# Shaping a nanobody against the flagellar brake protein YcgR

The surface this nanobody covered on YcgR, the flagellar brake protein of Thauera aminoaromatica, was made mostly of strands and loops. Glycines left stretches of backbone accessible, among hydrophobic side chains and charged glutamates and arginines. All structures and binding outcomes described here were computed, and none came from an experiment.

Target sequence: MAELSTPSPASPAPLDGGRGDELEKFTLRGARQILQLLQDLITHRGLITAHTGGGHSFMTAVLKVDEERGRVVLDPSPDPQANRRALAAPRLTCVTQLDGIRIQFPLVGLGEGQDKGRPALFAPLPAEMLRLQRREFYRLQVPLAHELSCLLKAEDLARKPVEVSARVIDIGAGGVAVVVPTGAAEFVIGGTLPACRLALPDGEPIELDLEVRNLNRQTQRNGTEQLRVGLRFAALPRAADTRIQRYIFKTERALNAKARGGL

Starting nanobody: DVQLVESGGGLVQAGGSLRLSCAASGFTFSSYAMYWGRQAPGKGREWVSGMTSSGSSTAYASSVKGRFTISRDNAKNTLYLQMNNLKPEDTALYYCARFWPGFDAYIADYMQHWGQGTQVTVSS

Residues are numbered sequentially along each chain, without an antibody numbering scheme. In the starting model, all three binding loops took part. CDR1 rested on the target's Val188 and Ile189, CDR2 gathered around its Glu186, and CDR3 spread over a wider area that included its His51, Gly54 and Arg213.

## 1. Serine 54 to tyrosine

The first variant changed binder serine 54 to tyrosine, and predicted binding worsened sharply. The serine had hydrogen-bonded to target Glu186 through its side chain, and to Arg159 and Glu186 through its backbone. With tyrosine, no reliable binding arrangement emerged. The bulky ring probably could not place its hydroxyl within that compact network. The starting design stayed in place.

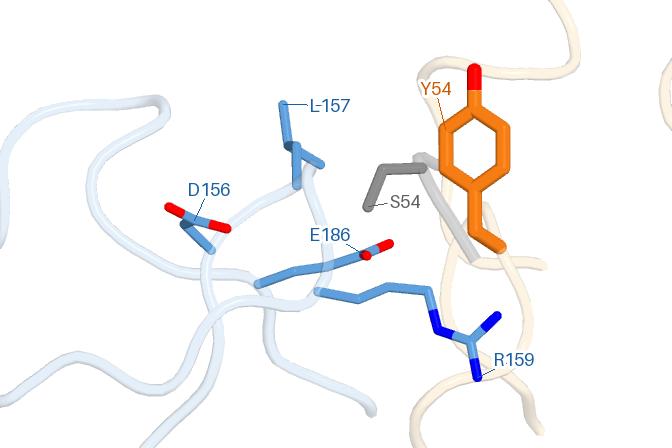
Serine 54 to tyrosine, with the old side chain gray, the new one orange, and target Asp156, Leu157, Arg159 and Glu186 blue. In every panel, a dashed line is a polar contact in that particular model; the description keeps to bonds found in a majority of the models.

## 2. Serine 56 to arginine, isoleucine 107 to histidine

Changing binder serine 56 to arginine and isoleucine 107 to histidine greatly reduced modelled affinity. Ser56 had lain against target Glu155 and Arg159 and hydrogen-bonded to Glu186, while Ile107 had touched target His51 and Thr93. The variant could not be placed with confidence and was dropped. Arginine may have crowded or repelled Arg159, or histidine may have spoiled a nonpolar contact.

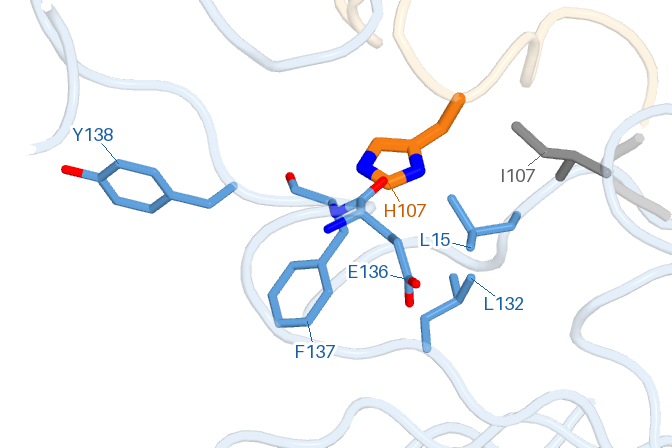
Isoleucine 107 to histidine, with the earlier binder overlaid on the new pose and target Leu15, Leu132, Glu136, Phe137 and Tyr138 drawn.

## 3. Tyrosine 35 to threonine, serine 56 to alanine

By prediction, mutating binder tyrosine 35 to threonine and serine 56 to alanine made binding much weaker. Tyr35 had covered target Val188 and Ile189 and hydrogen-bonded to the Ile189 backbone. Threonine was probably too short to do the same, and alanine lacked the hydroxyl that Ser56 had offered Glu186. The pose was uncertain, the two effects could not be separated, and neither mutation was kept.

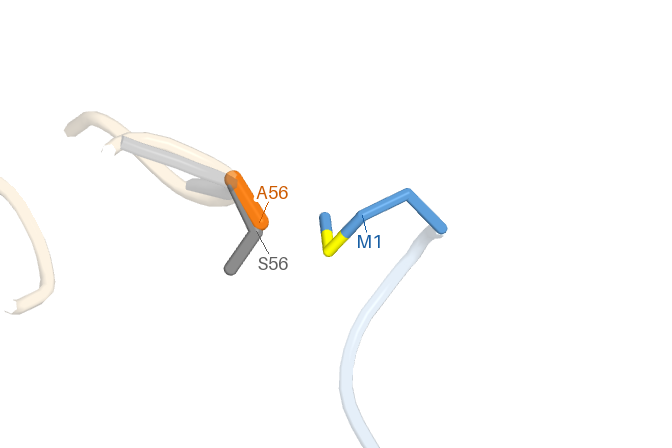
Serine 56 to alanine, with the earlier binder overlaid on the new pose and target Met1 drawn.

## 4. Methionine 51 to isoleucine, serine 56 to glycine

With binder methionine 51 changed to isoleucine and serine 56 to glycine, computed binding rose. Either residue at position 51 only grazed target Val188. Gly56 gave up the hydrogen bond to target Glu186 and most of the contact with Glu155 and Arg159. As the pose shifted, binder Thr52 also lost its bond to Glu186, and Asp109 loosened its hold on target Gly53 and Gly54.

These losses did not explain the gain, although glycine may have let the loop turn with less strain. The variant became the best design so far.

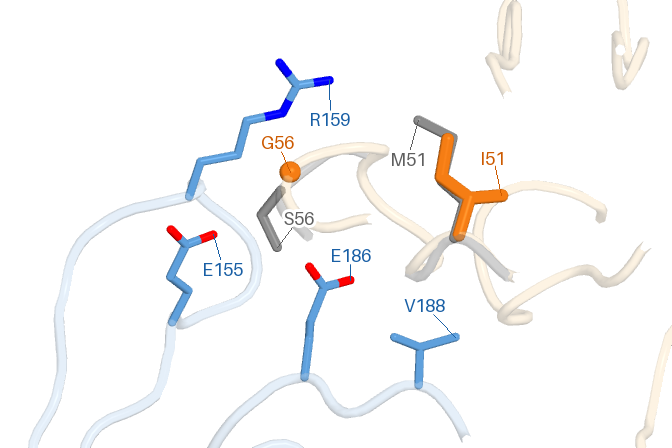
Serine 56 to glycine and methionine 51 to isoleucine, with target Glu155, Arg159, Glu186 and Val188.

## 5. Isoleucine 51 to methionine

Carrying isoleucine 51 back to methionine, the binder roughly matched the best design so far in predicted affinity. Methionine again just brushed target Val188, while a shifted pose brought binder Pro41 and Leu93 against the target's N-terminal segment. This pointed to Gly56 as the source of the previous gain. With nothing to favor the reversal, Ile51 stayed.

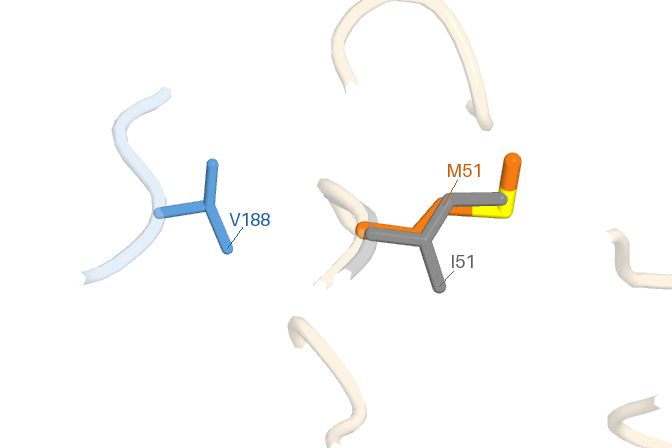
Isoleucine 51 to methionine, beside target Val188.

## 6. Isoleucine 51 to methionine, glycine 56 to asparagine

Introducing isoleucine 51 to methionine and glycine 56 to asparagine into the binder lowered its expected affinity steeply. Gly56 had skimmed target Glu155 and Arg159, whereas this variant had no dependable pose and was set aside. Because methionine alone had been about neutral, asparagine was the likely cause, perhaps through extra bulk in a tight turn.

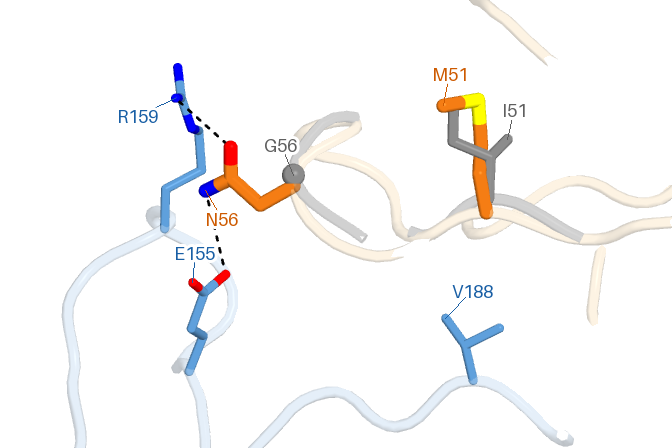
Glycine 56 to asparagine and isoleucine 51 to methionine, with the earlier binder overlaid on the new pose near target Glu155, Arg159 and Val188.

## 7. Isoleucine 51 to methionine, alanine 59 to lysine

Here the binder mutations were isoleucine 51 to methionine and alanine 59 to lysine, and modelled binding became far worse. Ala59 had sat against target Gly190, a close approach that suited a methyl group. The new complex was too uncertain to interpret, but a long, charged lysine plausibly did not fit there. The pair was discarded.

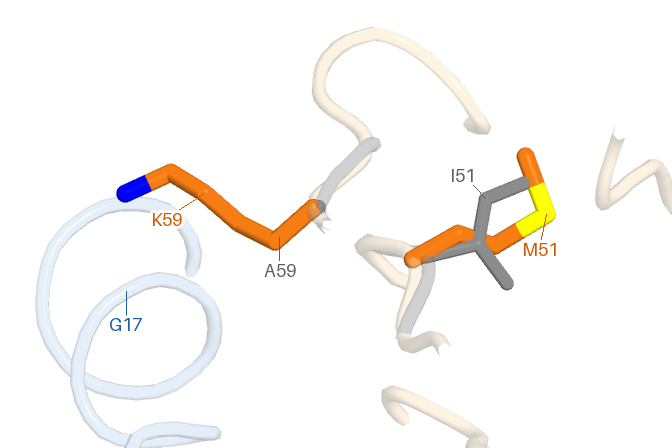
Alanine 59 to lysine and isoleucine 51 to methionine, with the earlier binder overlaid on the new pose and target Gly17 drawn.

## 8. Glycine 50 to alanine, isoleucine 51 to methionine

The binder variant combining glycine 50 to alanine with isoleucine 51 to methionine had greatly reduced predicted affinity. Gly50 had made only glancing contact with target Val188, yet the variant found no convincing pose and was not kept. Even one added methyl may have disturbed the nanobody's packing beneath the interface. A residue with little target contact is not necessarily free to change.

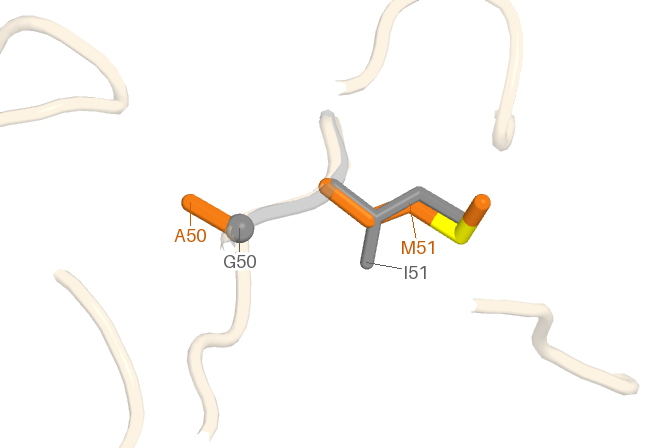
Glycine 50 to alanine and isoleucine 51 to methionine, with the earlier binder overlaid on the new pose and no target residue near enough to draw.

## 9. Glycine 50 to asparagine, isoleucine 51 to methionine

In the computed complex, binder glycine 50 to asparagine together with isoleucine 51 to methionine made binding much weaker. The light contacts with target Val188 again gave way to an unreliable placement. Both a small nonpolar side chain and a polar one had now fared badly, suggesting a shortage of space. Gly50 was retained.

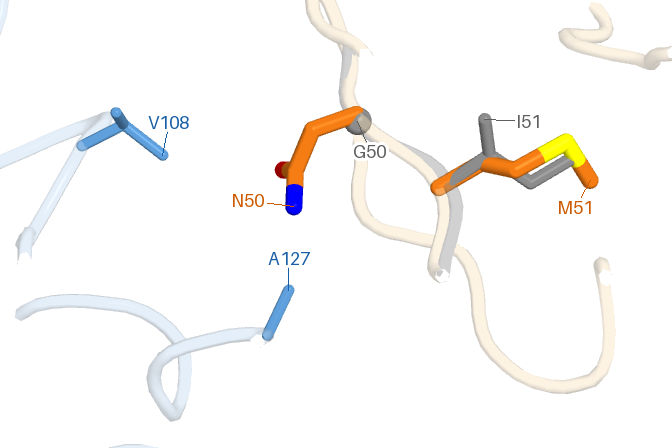
Glycine 50 to asparagine and isoleucine 51 to methionine, with the earlier binder overlaid on the new pose and target Val108 and Ala127 drawn.

## 10. Glycine 102 to serine, aspartate 109 to glutamate

Binder glycine 102 to serine and aspartate 109 to glutamate were tried together, and predicted binding rose substantially. Gly102 had hovered near target Ile189, Arg213 and Asn214, and in the shifted pose Ser102 settled against Asn214. Asp109 had scarcely reached target Gly53, whereas Glu109 hydrogen-bonded to His51 and leaned on Thr93.

Glutamate's extra methylene probably carried the same charge within reach of a partner, while serine may have filled a small gap. Neither was tested alone, and both entered the best design so far.

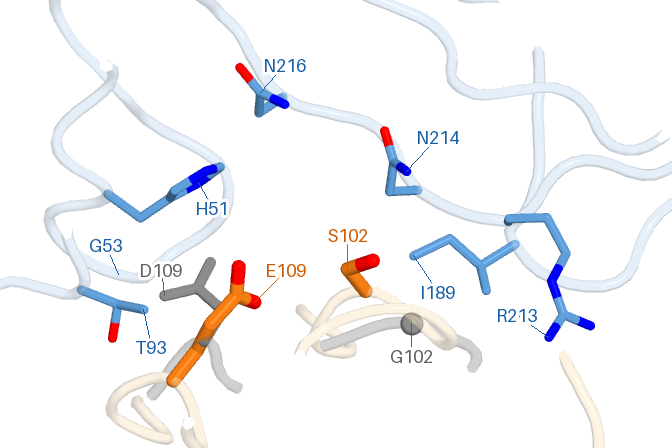
Aspartate 109 to glutamate and glycine 102 to serine, with target His51, Gly53, Thr93, Ile189, Arg213, Asn214 and Asn216.

## 11. Aspartate 104 to valine

With aspartate 104 mutated to valine, the binder formed a far weaker modelled interaction than the best design so far. Asp104 had rested against target Arg213 and formed a salt bridge with it. Valine could not pair with that positive charge, which probably explained why no trustworthy pose remained. The aspartate stayed.

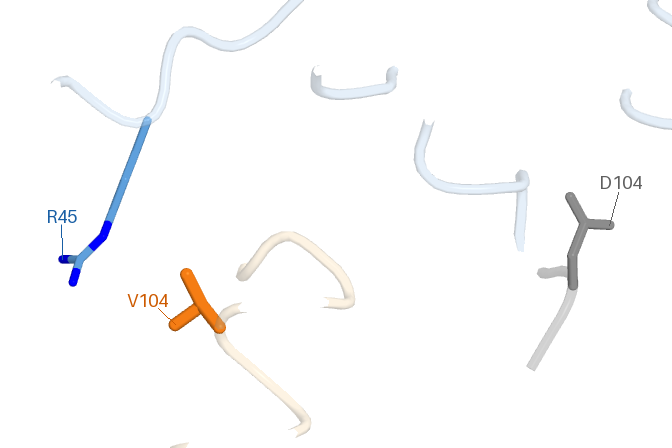
Aspartate 104 to valine, with the earlier binder overlaid on the new pose and target Arg45 drawn.

## 12. Phenylalanine 99 to glutamine

Mutating binder phenylalanine 99 to glutamine lowered computed affinity sharply. The ring had lain over target Gly54 and Gly55, but glutamine instead hydrogen-bonded to the backbone of target Phe187. The pose moved, and binder Arg45 and Trp47 gained contacts. However, binder Ser54 lost its bonds to target Glu186, and Thr52 left target Phe187. The disruption of CDR2 apparently outweighed the additions, and the variant was dropped.

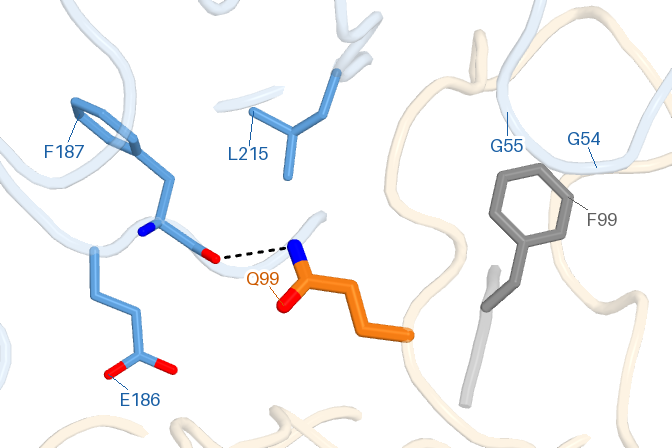
Phenylalanine 99 to glutamine, with target Gly54, Gly55, Glu186, Phe187 and Leu215.

## 13. Phenylalanine 99 to glutamate

This variant changed binder phenylalanine 99 to glutamate, and predicted binding improved. Glu99 gave up the ring's contact with target Gly55 but stayed against Gly54 and hydrogen-bonded to its backbone. The pose adjusted, bringing binder Ala33 onto target Val188 while preserving the bonds from Ser54 to target Glu186.

Glutamate and glutamine are nearly the same size, but only glutamine's side chain normally donates hydrogen bonds. That difference, or the charge, may have steered them to different partners. Glu99 was carried forward.

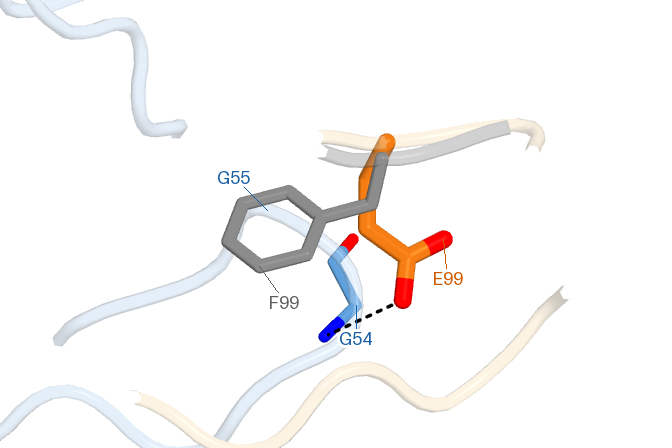
Phenylalanine 99 to glutamate, with target Gly54 and Gly55.

## 14. Tyrosine 110 to isoleucine

Binder tyrosine 110 to isoleucine was roughly neutral for predicted affinity. Tyrosine had touched target Gly53 and Pro90, while isoleucine touched Pro90 and Arg91. Binder Gln39, Leu93 and Ala108 gained contacts with the target's N-terminal segment, to no clear benefit. Covering Pro90 may have been enough for either side chain, and Tyr110 remained.

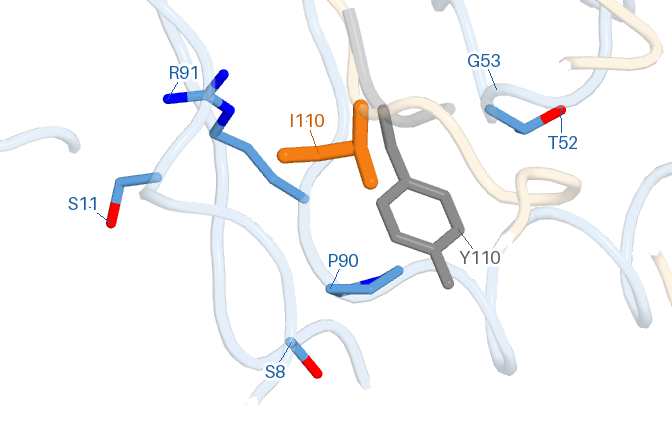
Tyrosine 110 to isoleucine, with target Ser8, Ser11, Thr52, Gly53, Pro90 and Arg91.

## What YcgR wants from a binder

The best design overall was variant 13, predicted to bind far better than the start. It carried methionine 51 to isoleucine, serine 56 to glycine, phenylalanine 99 to glutamate, glycine 102 to serine and aspartate 109 to glutamate.

Final nanobody: DVQLVESGGGLVQAGGSLRLSCAASGFTFSSYAMYWGRQAPGKGREWVSGITSSGGSTAYASSVKGRFTISRDNAKNTLYLQMNNLKPEDTALYYCAREWPSFDAYIAEYMQHWGQGTQVTVSS

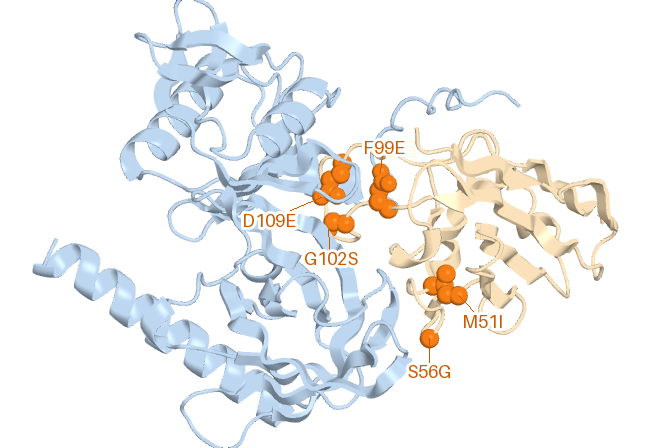
The final complex, with the target pale blue, the binder pale orange and side chains that differ from the start as orange spheres.

The predictions favored a compact CDR2, with glycines at positions 50 and 56, alanine at 59 against target Gly190, and small hydroxyl residues at 52 to 54 around target Glu186. Binder Tyr35, Phe103, Tyr106 and Ile107 supplied aromatic and hydrophobic packing, although none was varied alone.

In CDR3, they favored acidic side chains that reached specific target partners: Glu99 at the Gly54 backbone, Asp104 at Arg213, and Glu109 at His51, the last tested only alongside Ser102. Binder positions 51 and 110 each tolerated a hydrophobic alternative. The models argued against adding bulk at positions 50, 54, 56 or 59, removing the charge at 104, or placing glutamine at 99.